Substitutions in a nanobody designed against the flavin reductase RutF

The target is RutF, a flavin reductase (DIM6/NTAB) family NADH-FMN oxidoreductase from Micromonospora, possibly represented here by a single domain.

Target sequence: MNEPPPAPASHQPLRPLWVCRIDAYPWPCADARLHLTAEFRGRTLALTLFLATHYVEALGDLHTIDPELGAPPDSRVLYERFLGWVPVRRHE

Starting nanobody, numbered sequentially and not by an antibody scheme: QVQLAESGGGLVQPGGSLRLSCSASGGTFSLNAMGWYRQAPGKQRELVASIIDTGEVITNYADSVKGRFTISRDNVEKRVYLEMNNLKPEDTAVYYCNAVLNFREYWGQGTQVTVSS

Predicted structure:
């Protein structure tokens, strides 16, 4: 049994909208990012894998939209939203 | 395209009430994720209340407004409301509504609420 993944206490995503259940903002919201950073301190690979799983789920939840709203975000935009804020580890 | 417009702000005495409205236009869509935020001069924008419908309706409130403010939604008219009761001077701010539609966020221009004697 692997250790349970760390998660923010209350700033969890709601599918299929992928908004934060607390603030209704696109997840990961600012508070979710702060909580995840603290929870995964020193474990950037684990954080990246956790977010990558959510990214794949979000890709599957993309919707066809009203043409007046424009095309849905492409996978690159969604990748940046889910993973682009995670610091890239540097060797020193 | 999608536009959000707030209304209902104004000047009110402490202990008074206001009802903010946010209307959404510019297409056919459901208002399933909406929020009210506020920003006072010199402060960061903060969540006031949110309402989300994923088959069940979930609402959340900032601790500072619980029991005084109520968020609600009218899906027929595509409006979200914030009923504010027992207003205090610290509630003075510009209030913004936001919506998340098709993985994108939209914001209104804001409405001023001033609580002063």
């Amino acid at each position: 049994m692997n250790e349970p993944p760390p998660a923010p206490a209350s700033h969890q995503p709601l599918r299929p909208l992928w908004v934060c259940r607390i603030d209704a903002y696109p997840w990961p919201c600012a508070d979710a990012r702060l909580h995840l950073t603290a929870e995964f301190r020193g474990r950037t690979l684990a954080l990246t894998l956790f977010l990558a799983t959510h990214y794949v789920e979000a890709l599957g939840d993309l919707h066809t939209i009203d043409p007046e709203l424009g095309a849905p975000p492409d996978s690159r935009v969604l990748y940046e939203r889910f993973l682009g804020w995670v610091p890239v580890r540097r060797h020193e | 395209q999608v536009q959000l417009a707030e209304s209902g702000g104004g000047l009110v005495q402490p202990g008074g009430s206001l009802r903010l409205s946010c209307s959404a236009s510019g297409g056919t869509f459901s208002l399933n994720a909406m929020g009210w935020y506020r920003q006072a001069p010199g402060k960061q924008r903060e969540l006031v209340a949110s309402i989300i419908d994923t088959g069940e309706v979930i609402t959340n409130y900032a601790d500072s407004v619980k029991g005084r403010f109520t968020i609600s939604r009218d899906n027929v008219e595509k409006r979200v409301y914030l009923e504010m009761n027992n207003l205090k001077p610290e509630d003075t701010a510009v209030y913004y509504c936001n919506a998340v539609l098709n993985f994108r966020e939209y914001w209104g221009q804001g409405t001023q609420v001033t609580v002063s004697s």

All structures and binding effects described here are computed predictions, not measurements.

(1) The first variant changes two CDR3 residues of the binder, Asn102 to Leu and Phe103 to Tyr. Asn102 rests against the target's Ile65 and Leu69, while Phe103 sits among its Trp18, Asp61, Leu62, Pro73 and Leu78. Binding under these substitutions is predicted to be severely impaired, and the starting design is kept. The variant cannot be placed reliably on the target. Leucine removes a polar amide and tyrosine brings a hydroxyl into mostly nonpolar surroundings, so either could be responsible.

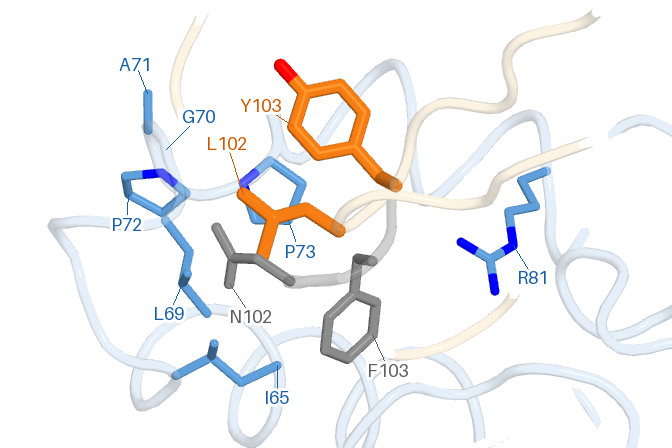
Asn102 to Leu and Phe103 to Tyr near the target's Ile65, Leu69, Pro73 and Arg81, with old side chains in gray, new ones in orange and target residues in blue. Dashes in these pictures mark polar contacts in a single prediction; the description keeps to bonds found in a majority of the models.

(2) Ser50 to Pro alters a binder residue in CDR2 that hydrogen bonds to the backbone of the target's Ile22 and touches Asp23. The variant shows a predicted loss of affinity and is set aside. Pro50 contacts Asp23 and Ala24 but has no hydroxyl with which to bond to Ile22. Elsewhere, the binder's Leu101 reaches the target's Leu69, but its Leu47 and Asn60 no longer lie against Ile22, and Asn60 loses a hydrogen bond to the backbone of Arg21. In this setting, the looser hold on the target loop may outweigh the added contacts.

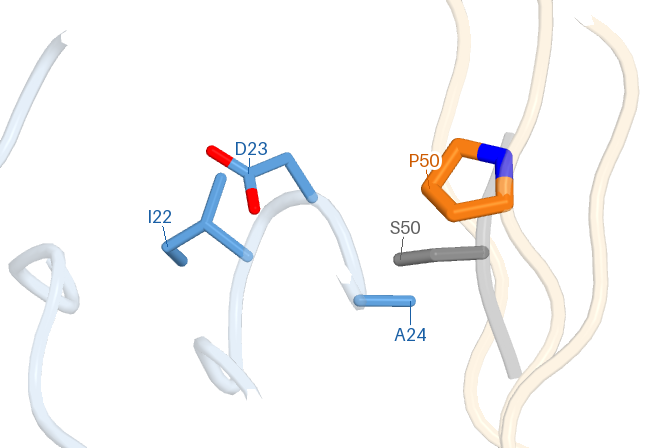
Ser50 to Pro beside the target's Ile22, Asp23 and Ala24.

(3) Phe103 to Met replaces the binder's aromatic ring in the pocket formed by the target's Trp18, Asp61, Leu62, Pro73 and Leu78. This substitution is expected to leave binding about as it is, so the starting design remains the best so far. Met103 gives up Asp61, keeps the other partners and extends to Pro26, Arg81 and Phe82. The binder's Leu101 gains the target's Leu69, while its Asn102 loses Ile65. The pocket apparently does not require a ring, since a flexible nonpolar chain serves about equally well.

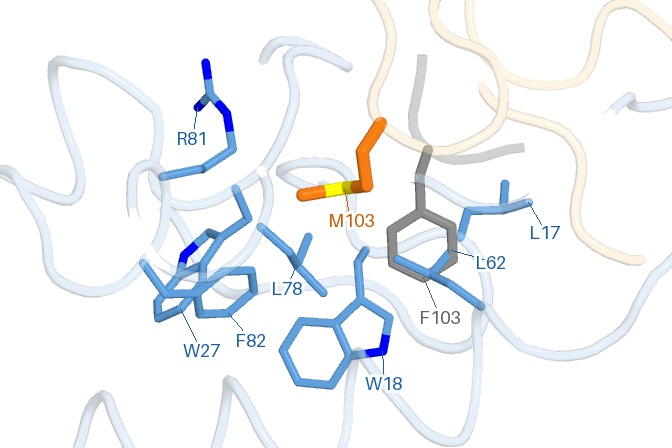
Phe103 to Met among the target's Trp18, Leu62, Leu78, Arg81 and Phe82.

(4) In CDR1 of the binder, Phe29 to Leu shortens a side chain that lies against the target's Leu69. The sequence containing Leu29 is predicted to bind more loosely and is not retained. Leucine only grazes Leu69, and the binder's Ile58 also loses contact with the target's Leu14. Although leucine is hydrophobic, it probably lacks the reach and broad face with which phenylalanine covers Leu69.

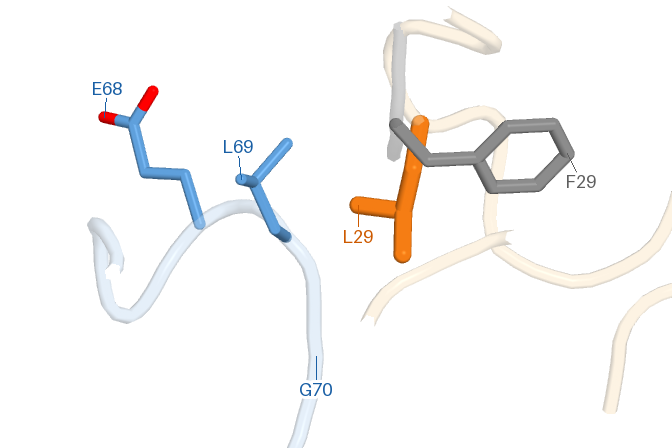
Phe29 to Leu near the target's Glu68, Leu69 and Gly70, with the old binder superposed on the new pose.

(5) Phe29 to His puts a different aromatic ring at the same contact with the target's Leu69. Modelled binding is greatly impaired, and Phe29 stays. No dependable pose emerges, so the contacts of histidine cannot be described. Its smaller, polar ring should be a poor partner for a leucine side chain. Taken with the previous variant, this suggests that both size and hydrophobicity matter at this position in the starting design.

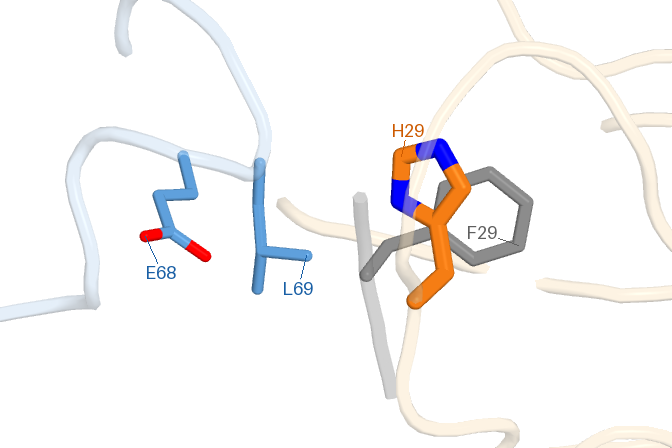
Phe29 to His near the target's Glu68 and Leu69.

(6) Asn102 to Arg and Phe103 to Arg place two long, positively charged side chains in the binder's CDR3. They replace the asparagine beside the target's Ile65 and Leu69 and the phenylalanine in the pocket around Trp18, Leu62 and Leu78. The result is a large predicted loss of affinity, and the pair is rejected. The position of the binder on the target becomes uncertain. Burying a charge in that nonpolar pocket, close to the target's own Arg81, is a plausible cause, although this variant alone cannot separate the two substitutions.

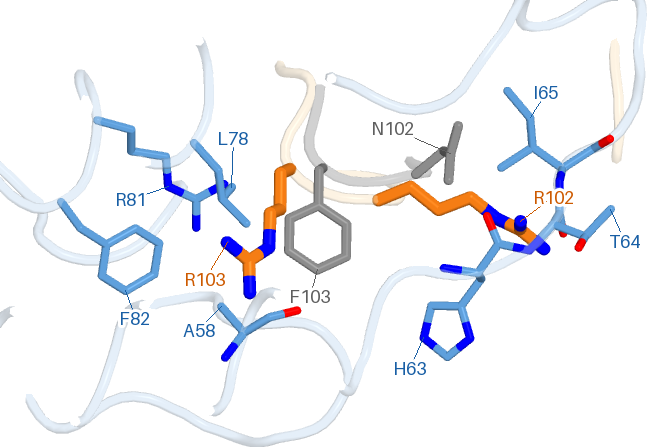
Asn102 to Arg and Phe103 to Arg near the target's Thr64, Ile65, Leu78, Arg81 and Phe82, with the variant superposed on the earlier design's pose.

(7) The next variant combines Asn102 to Arg with Phe103 to Met, again replacing the binder's contact with the target's Ile65 and Leu69 and the ring in the neighbouring pocket. This pair is expected to improve binding, and it becomes the best design so far. Arg102 hydrogen bonds to the backbone of the target's Leu62, Thr64 and Gly70 and to the side chain of Thr64, while lying along Leu69, Ala71, Pro72 and Pro73. Met103 fills the pocket against Trp18, Pro26, Leu62, Leu78, Arg81 and Phe82. The binder's Thr28 and Leu101 also gain contact with Glu68 and Leu69, respectively, while its Leu47 loses Ile22.

Because Met103 alone makes little difference, the gain points to Arg102, at least when methionine is its neighbour. Arginine plausibly suits this loop because its guanidinium group can donate hydrogen bonds to several backbone carbonyls while its aliphatic stem meets nonpolar residues. The comparison also implicates Arg103 in the result of variant 6, which differs only at that position.

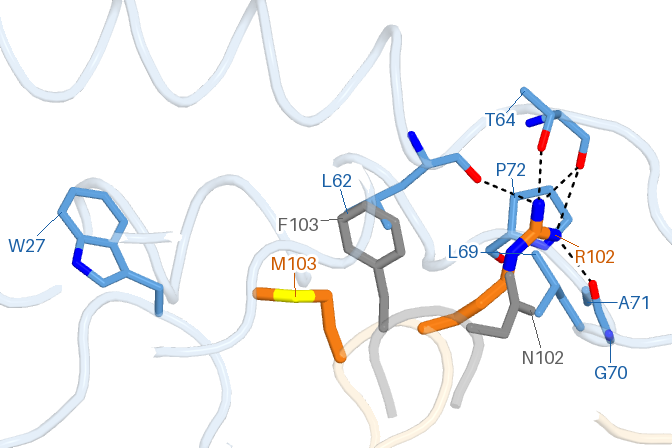
Asn102 to Arg and Phe103 to Met among the target's Leu62, Thr64, Leu69, Gly70, Ala71 and Pro72.

(8) On the design carrying Arg102 and Met103, Asp53 to Ser and Ile58 to Pro are introduced into CDR2. The binder's Asp53 makes only marginal contact with the target's Leu17, and its Ile58 lies against Leu14. The sequence containing both is predicted to bind more loosely and is dropped. Ser53 remains just as marginal, Pro58 has no consistent partner, and the binder's Asn60 loses its hydrogen bond to the backbone of the target's Arg21. Proline may distort this strand of the nanobody, but a contribution from Ser53 cannot be excluded.

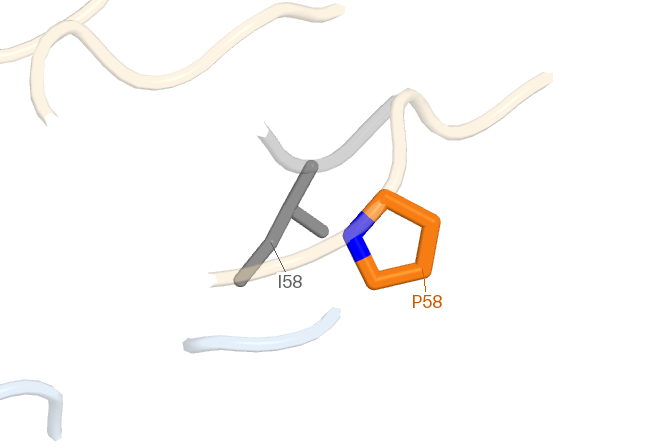
Ile58 to Pro, with the old binder superposed on the new pose and no target residue near enough to be drawn.

(9) Ser30 to Asp and Ala33 to Ser both fall in the binder's CDR1, where Ser30 hydrogen bonds to the target's Glu68 and Ala33 touches Val19. Predicted binding under this pair is impaired, and neither is carried forward. Asp30 bonds to Glu68 only from backbone to backbone. Ser33 keeps the contact with Val19 and adds a hydrogen bond to the backbone of Ala24. Repulsion between Asp30 and Glu68 could explain the loss, as could the cost of burying a hydroxyl beside Val19. The added bond does not rescue the pair.

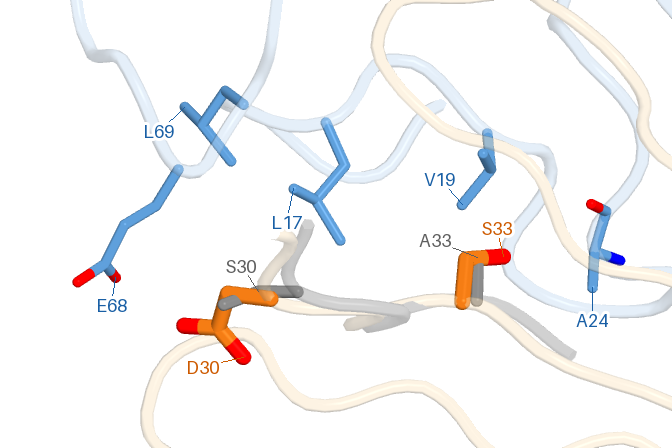
Ser30 to Asp and Ala33 to Ser near the target's Val19, Ala24, Glu68 and Leu69.

(10) Arg104 to Ala truncates a CDR3 side chain of the binder that hydrogen bonds to the backbone of the target's Ala71 and Pro72. The variant gives a predicted affinity loss, so Arg104 is kept. Ala104 makes no lasting contact with the target. Arg104 thus appears to hold the same loop as Arg102, using a reach and a capacity to donate hydrogen bonds that a methyl group lacks.

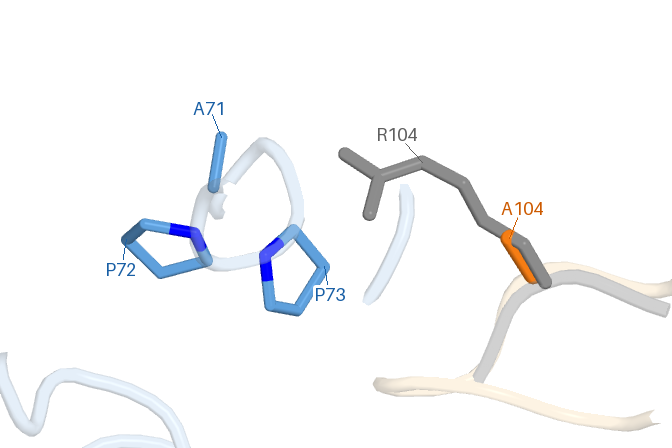
Arg104 to Ala beside the target's Ala71, Pro72 and Pro73.

(11) Ser50 to Pro is now made in the presence of Arg102 and Met103. As before, the binder's serine bonds to the backbone of the target's Ile22 and touches Asp23. Here the substitution is expected to improve binding, and Pro50 joins the best design so far. Proline retains only the contact with Asp23. The binder's Tyr37 loses its hydrogen bond to the backbone of Asp23, and its Ile52 and Ile58 lose the target's Val19 and Leu14, respectively. The contacts therefore do not explain the gain. The rigidity of proline may suit the pose adopted with the altered CDR3, and the contrast with variant 2 shows that a substitution's predicted effect can depend on its background.

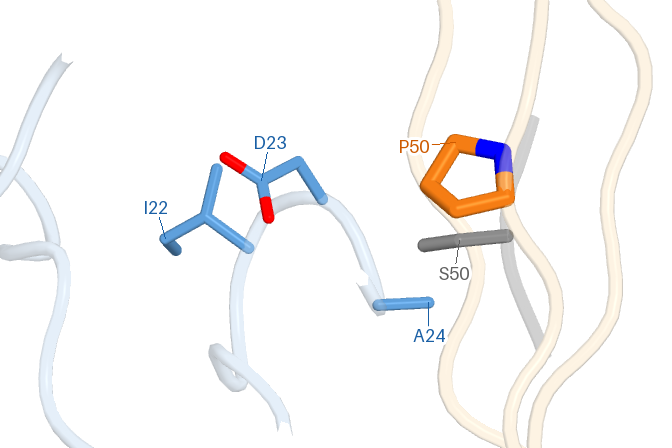
Ser50 to Pro with the target's Ile22, Asp23 and Ala24.

(12) Pro50 to Ser is paired with Arg104 to Asn. The binder's Pro50 rests on the target's Asp23, and its Arg104 bonds to the backbone of Ala71 and Pro72. The sequence containing this pair is predicted to bind far more loosely and is discarded. Ser50 recovers its bond to Ile22, and the binder's Tyr37, Ile52 and Thr54 pick up Asp23, Val19 and Leu14, respectively, but Asn104 finds no stable partner. Restoring serine alone would merely undo the previous gain, so the larger loss suggests a further cost from asparagine, which is probably too short to reach the target backbone.

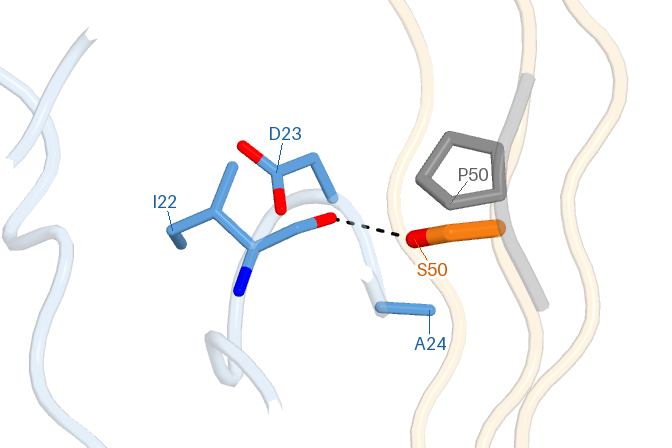
Pro50 to Ser near the target's Ile22, Asp23 and Ala24.

(13) Pro50 to Gln puts a longer, flexible, polar side chain where the binder's proline meets the target's Asp23. Binding is predicted to be strongly impaired, and Pro50 stays. Gln50 contacts Ala24 instead, and the surrounding interface shifts. The binder's Tyr37 bonds to the backbone of Asp23 and touches Tyr25, and its Leu31 replaces Asn32 against Leu17, while its Leu47 loses Asp23 and its Ile52 loses Arg21. This rearrangement suggests that glutamine is too long to fit without displacing its neighbours.

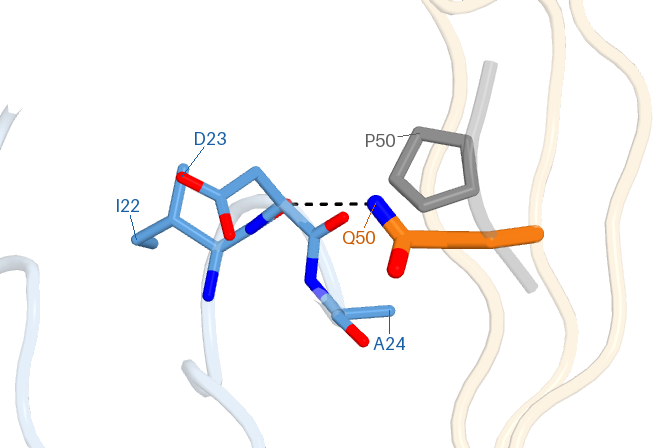
Pro50 to Gln beside the target's Ile22, Asp23 and Ala24.

(14) Pro50 to Ile tests a branched hydrophobic side chain at the same contact with the target's Asp23. The predicted outcome is a loss of affinity, milder than with glutamine, and proline is again retained. Ile50 touches Asp23 and Ala24, the binder's Tyr37 regains its bond to the backbone of Asp23, and its Thr54 and Ile58 reach the target's Leu14. These added contacts do not account for the loss. In this background, the compact shape or rigidity of proline may matter more than hydrophobicity.

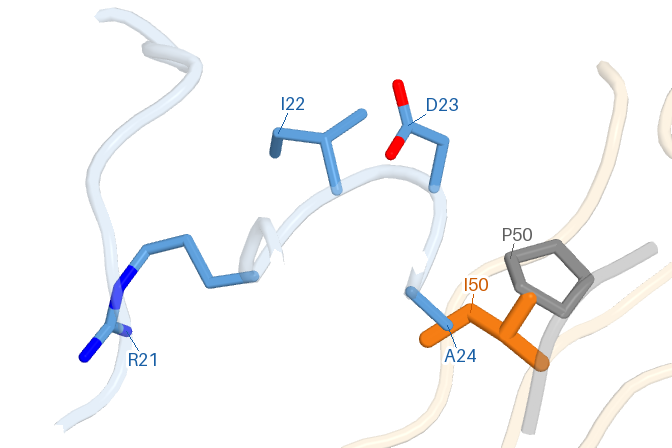
Pro50 to Ile near the target's Arg21, Ile22, Asp23 and Ala24.

(15) Thr28 to Val exchanges a hydroxyl for a methyl group in the binder's CDR1, where threonine now only brushes the target's Pro67 and Glu68. The substitution is expected to leave binding essentially unchanged and is not adopted. Val28 settles against Glu68 and Leu69. This closer contact probably lies too near the exposed rim of the interface to contribute much.

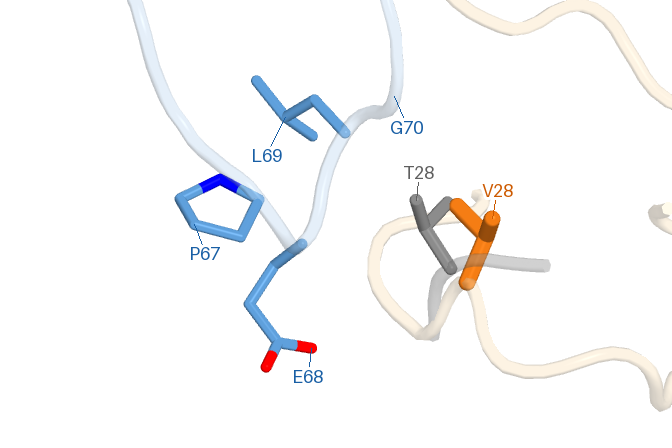
Thr28 to Val beside the target's Pro67, Glu68 and Leu69.

(16) Pro50 to Ser and Thr54 to Ser change two CDR2 residues of the binder, which touch the target's Asp23 and Leu17, respectively. The sequence containing both serines is predicted to bind more loosely, and the best design so far stands. Ser50 again bonds to the backbone of Ile22, the binder's Tyr37 and Asn60 recover backbone bonds to Asp23 and Arg21, and its Ile52 regains Val19. Ser54 leaves Leu17 and comes only lightly against Leu14. Removing the threonine methyl group may cost something, but giving up Pro50 could by itself explain the result.

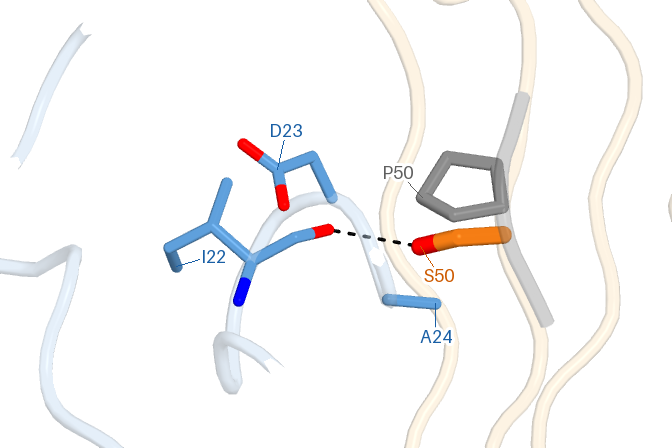
Pro50 to Ser alongside the target's Ile22, Asp23 and Ala24.

(17) Arg104 to Phe places an aromatic ring where the binder's arginine hydrogen bonds to the backbone of the target's Ala71 and Pro72. Computed binding is severely impaired, so Arg104 remains. The model yields no trustworthy arrangement of the complex. Phenylalanine is large but its side chain cannot donate these bonds. Together with the alanine and asparagine variants, this suggests that the position needs both length and a hydrogen bond donor.

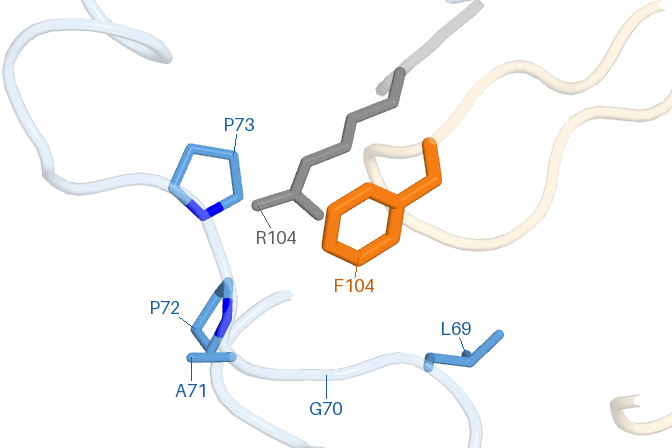
Arg104 to Phe near the target's Ala71, Pro72 and Pro73.

(18) Thr28 to Ser removes a methyl group from the binder residue that skims the target's Pro67 and Glu68. Predicted affinity is about level with that of the best design so far, which keeps its threonine. Ser28 makes the same faint contacts, consistent with a peripheral position where the methyl group does little.

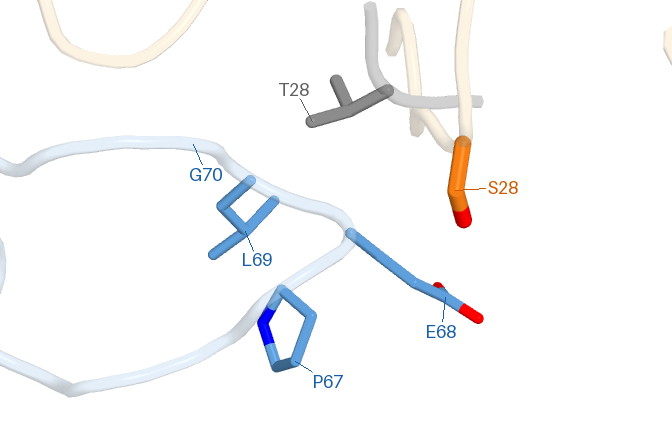
Thr28 to Ser near the target's Pro67, Glu68 and Leu69.

(19) Thr28 to Ile is combined with Ile58 to Leu. The binder's Thr28 lies at the edge of the target's Pro67 and Glu68, and its Ile58 by now makes only slight contact with Leu14 and Arg21. The pair is expected to leave binding much as it is, and neither substitution is kept. Ile28 grazes Glu68 and Leu69, Leu58 grazes Arg21, and the binder's Ile52 loses Leu14. Both positions seem to tolerate these changes because they engage the target so lightly, although opposing effects could have cancelled.

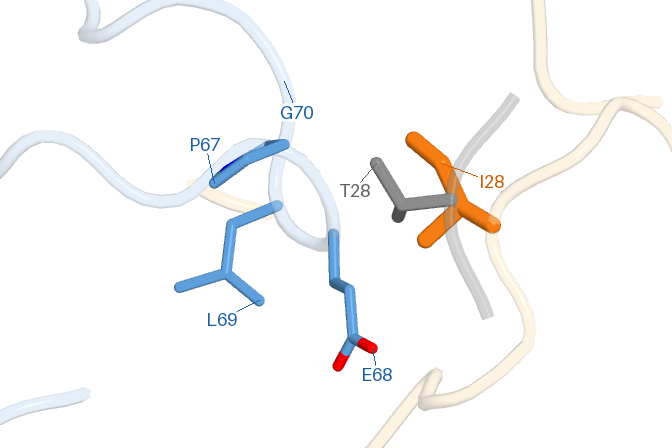
Thr28 to Ile beside the target's Pro67, Glu68 and Leu69.

The best design overall is variant 11, which carries Ser50 to Pro, Asn102 to Arg and Phe103 to Met. It is predicted to bind far better than the starting nanobody, and its interface is modelled with confidence.

Final sequence: QVQLAESGGGLVQPGGSLRLSCSASGGTFSLNAMGWYRQAPGKQRELVAPIIDTGEVITNYADSVKGRFTISRDNVEKRVYLEMNNLKPEDTAVYYCNAVLRMREYWGQGTQVTVSS

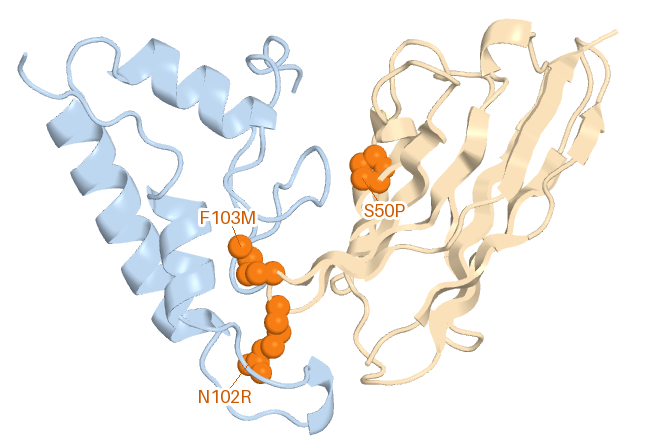
The whole final complex, with the target in pale blue, the binder in pale orange and the side chains that differ from the start as orange spheres.

Against this target, the predictions favor an interface built around the binder's CDR3. Arginines at positions 102 and 104 supply long hydrogen bond donors for the target backbone between Leu62 and Pro72. Between them, position 103 calls for a nonpolar side chain in the pocket of the target's Trp18, Leu62 and Leu78: methionine in the final design, with phenylalanine comparable in the starting one. The binder's Val100, Leu101 and Glu105, which are not varied, add contacts with the target's Val19, Tyr25, Pro26 and Leu69.

A second patch meets the target loop from Leu14 to Ala24 through the binder's Asn32, Ala33, Leu47, Pro50, Ile52, Thr54 and Asn60. Proline is favored at position 50, but only once Arg102 and Met103 are present. Phenylalanine is preferred at position 29 in the starting design, although it is not among the final design's main contacts, and position 28 is permissive.

The predictions disfavor a positive charge at 103, a short or nonpolar side chain at 104, glutamine or isoleucine at 50, and leucine or histidine at 29. They also disfavor Leu102 with Tyr103, Ser53 with Pro58, and Asp30 with Ser33, each tested only as a pair. Additional contacts alone are a poor guide, since several variants gain them with no improvement in predicted binding.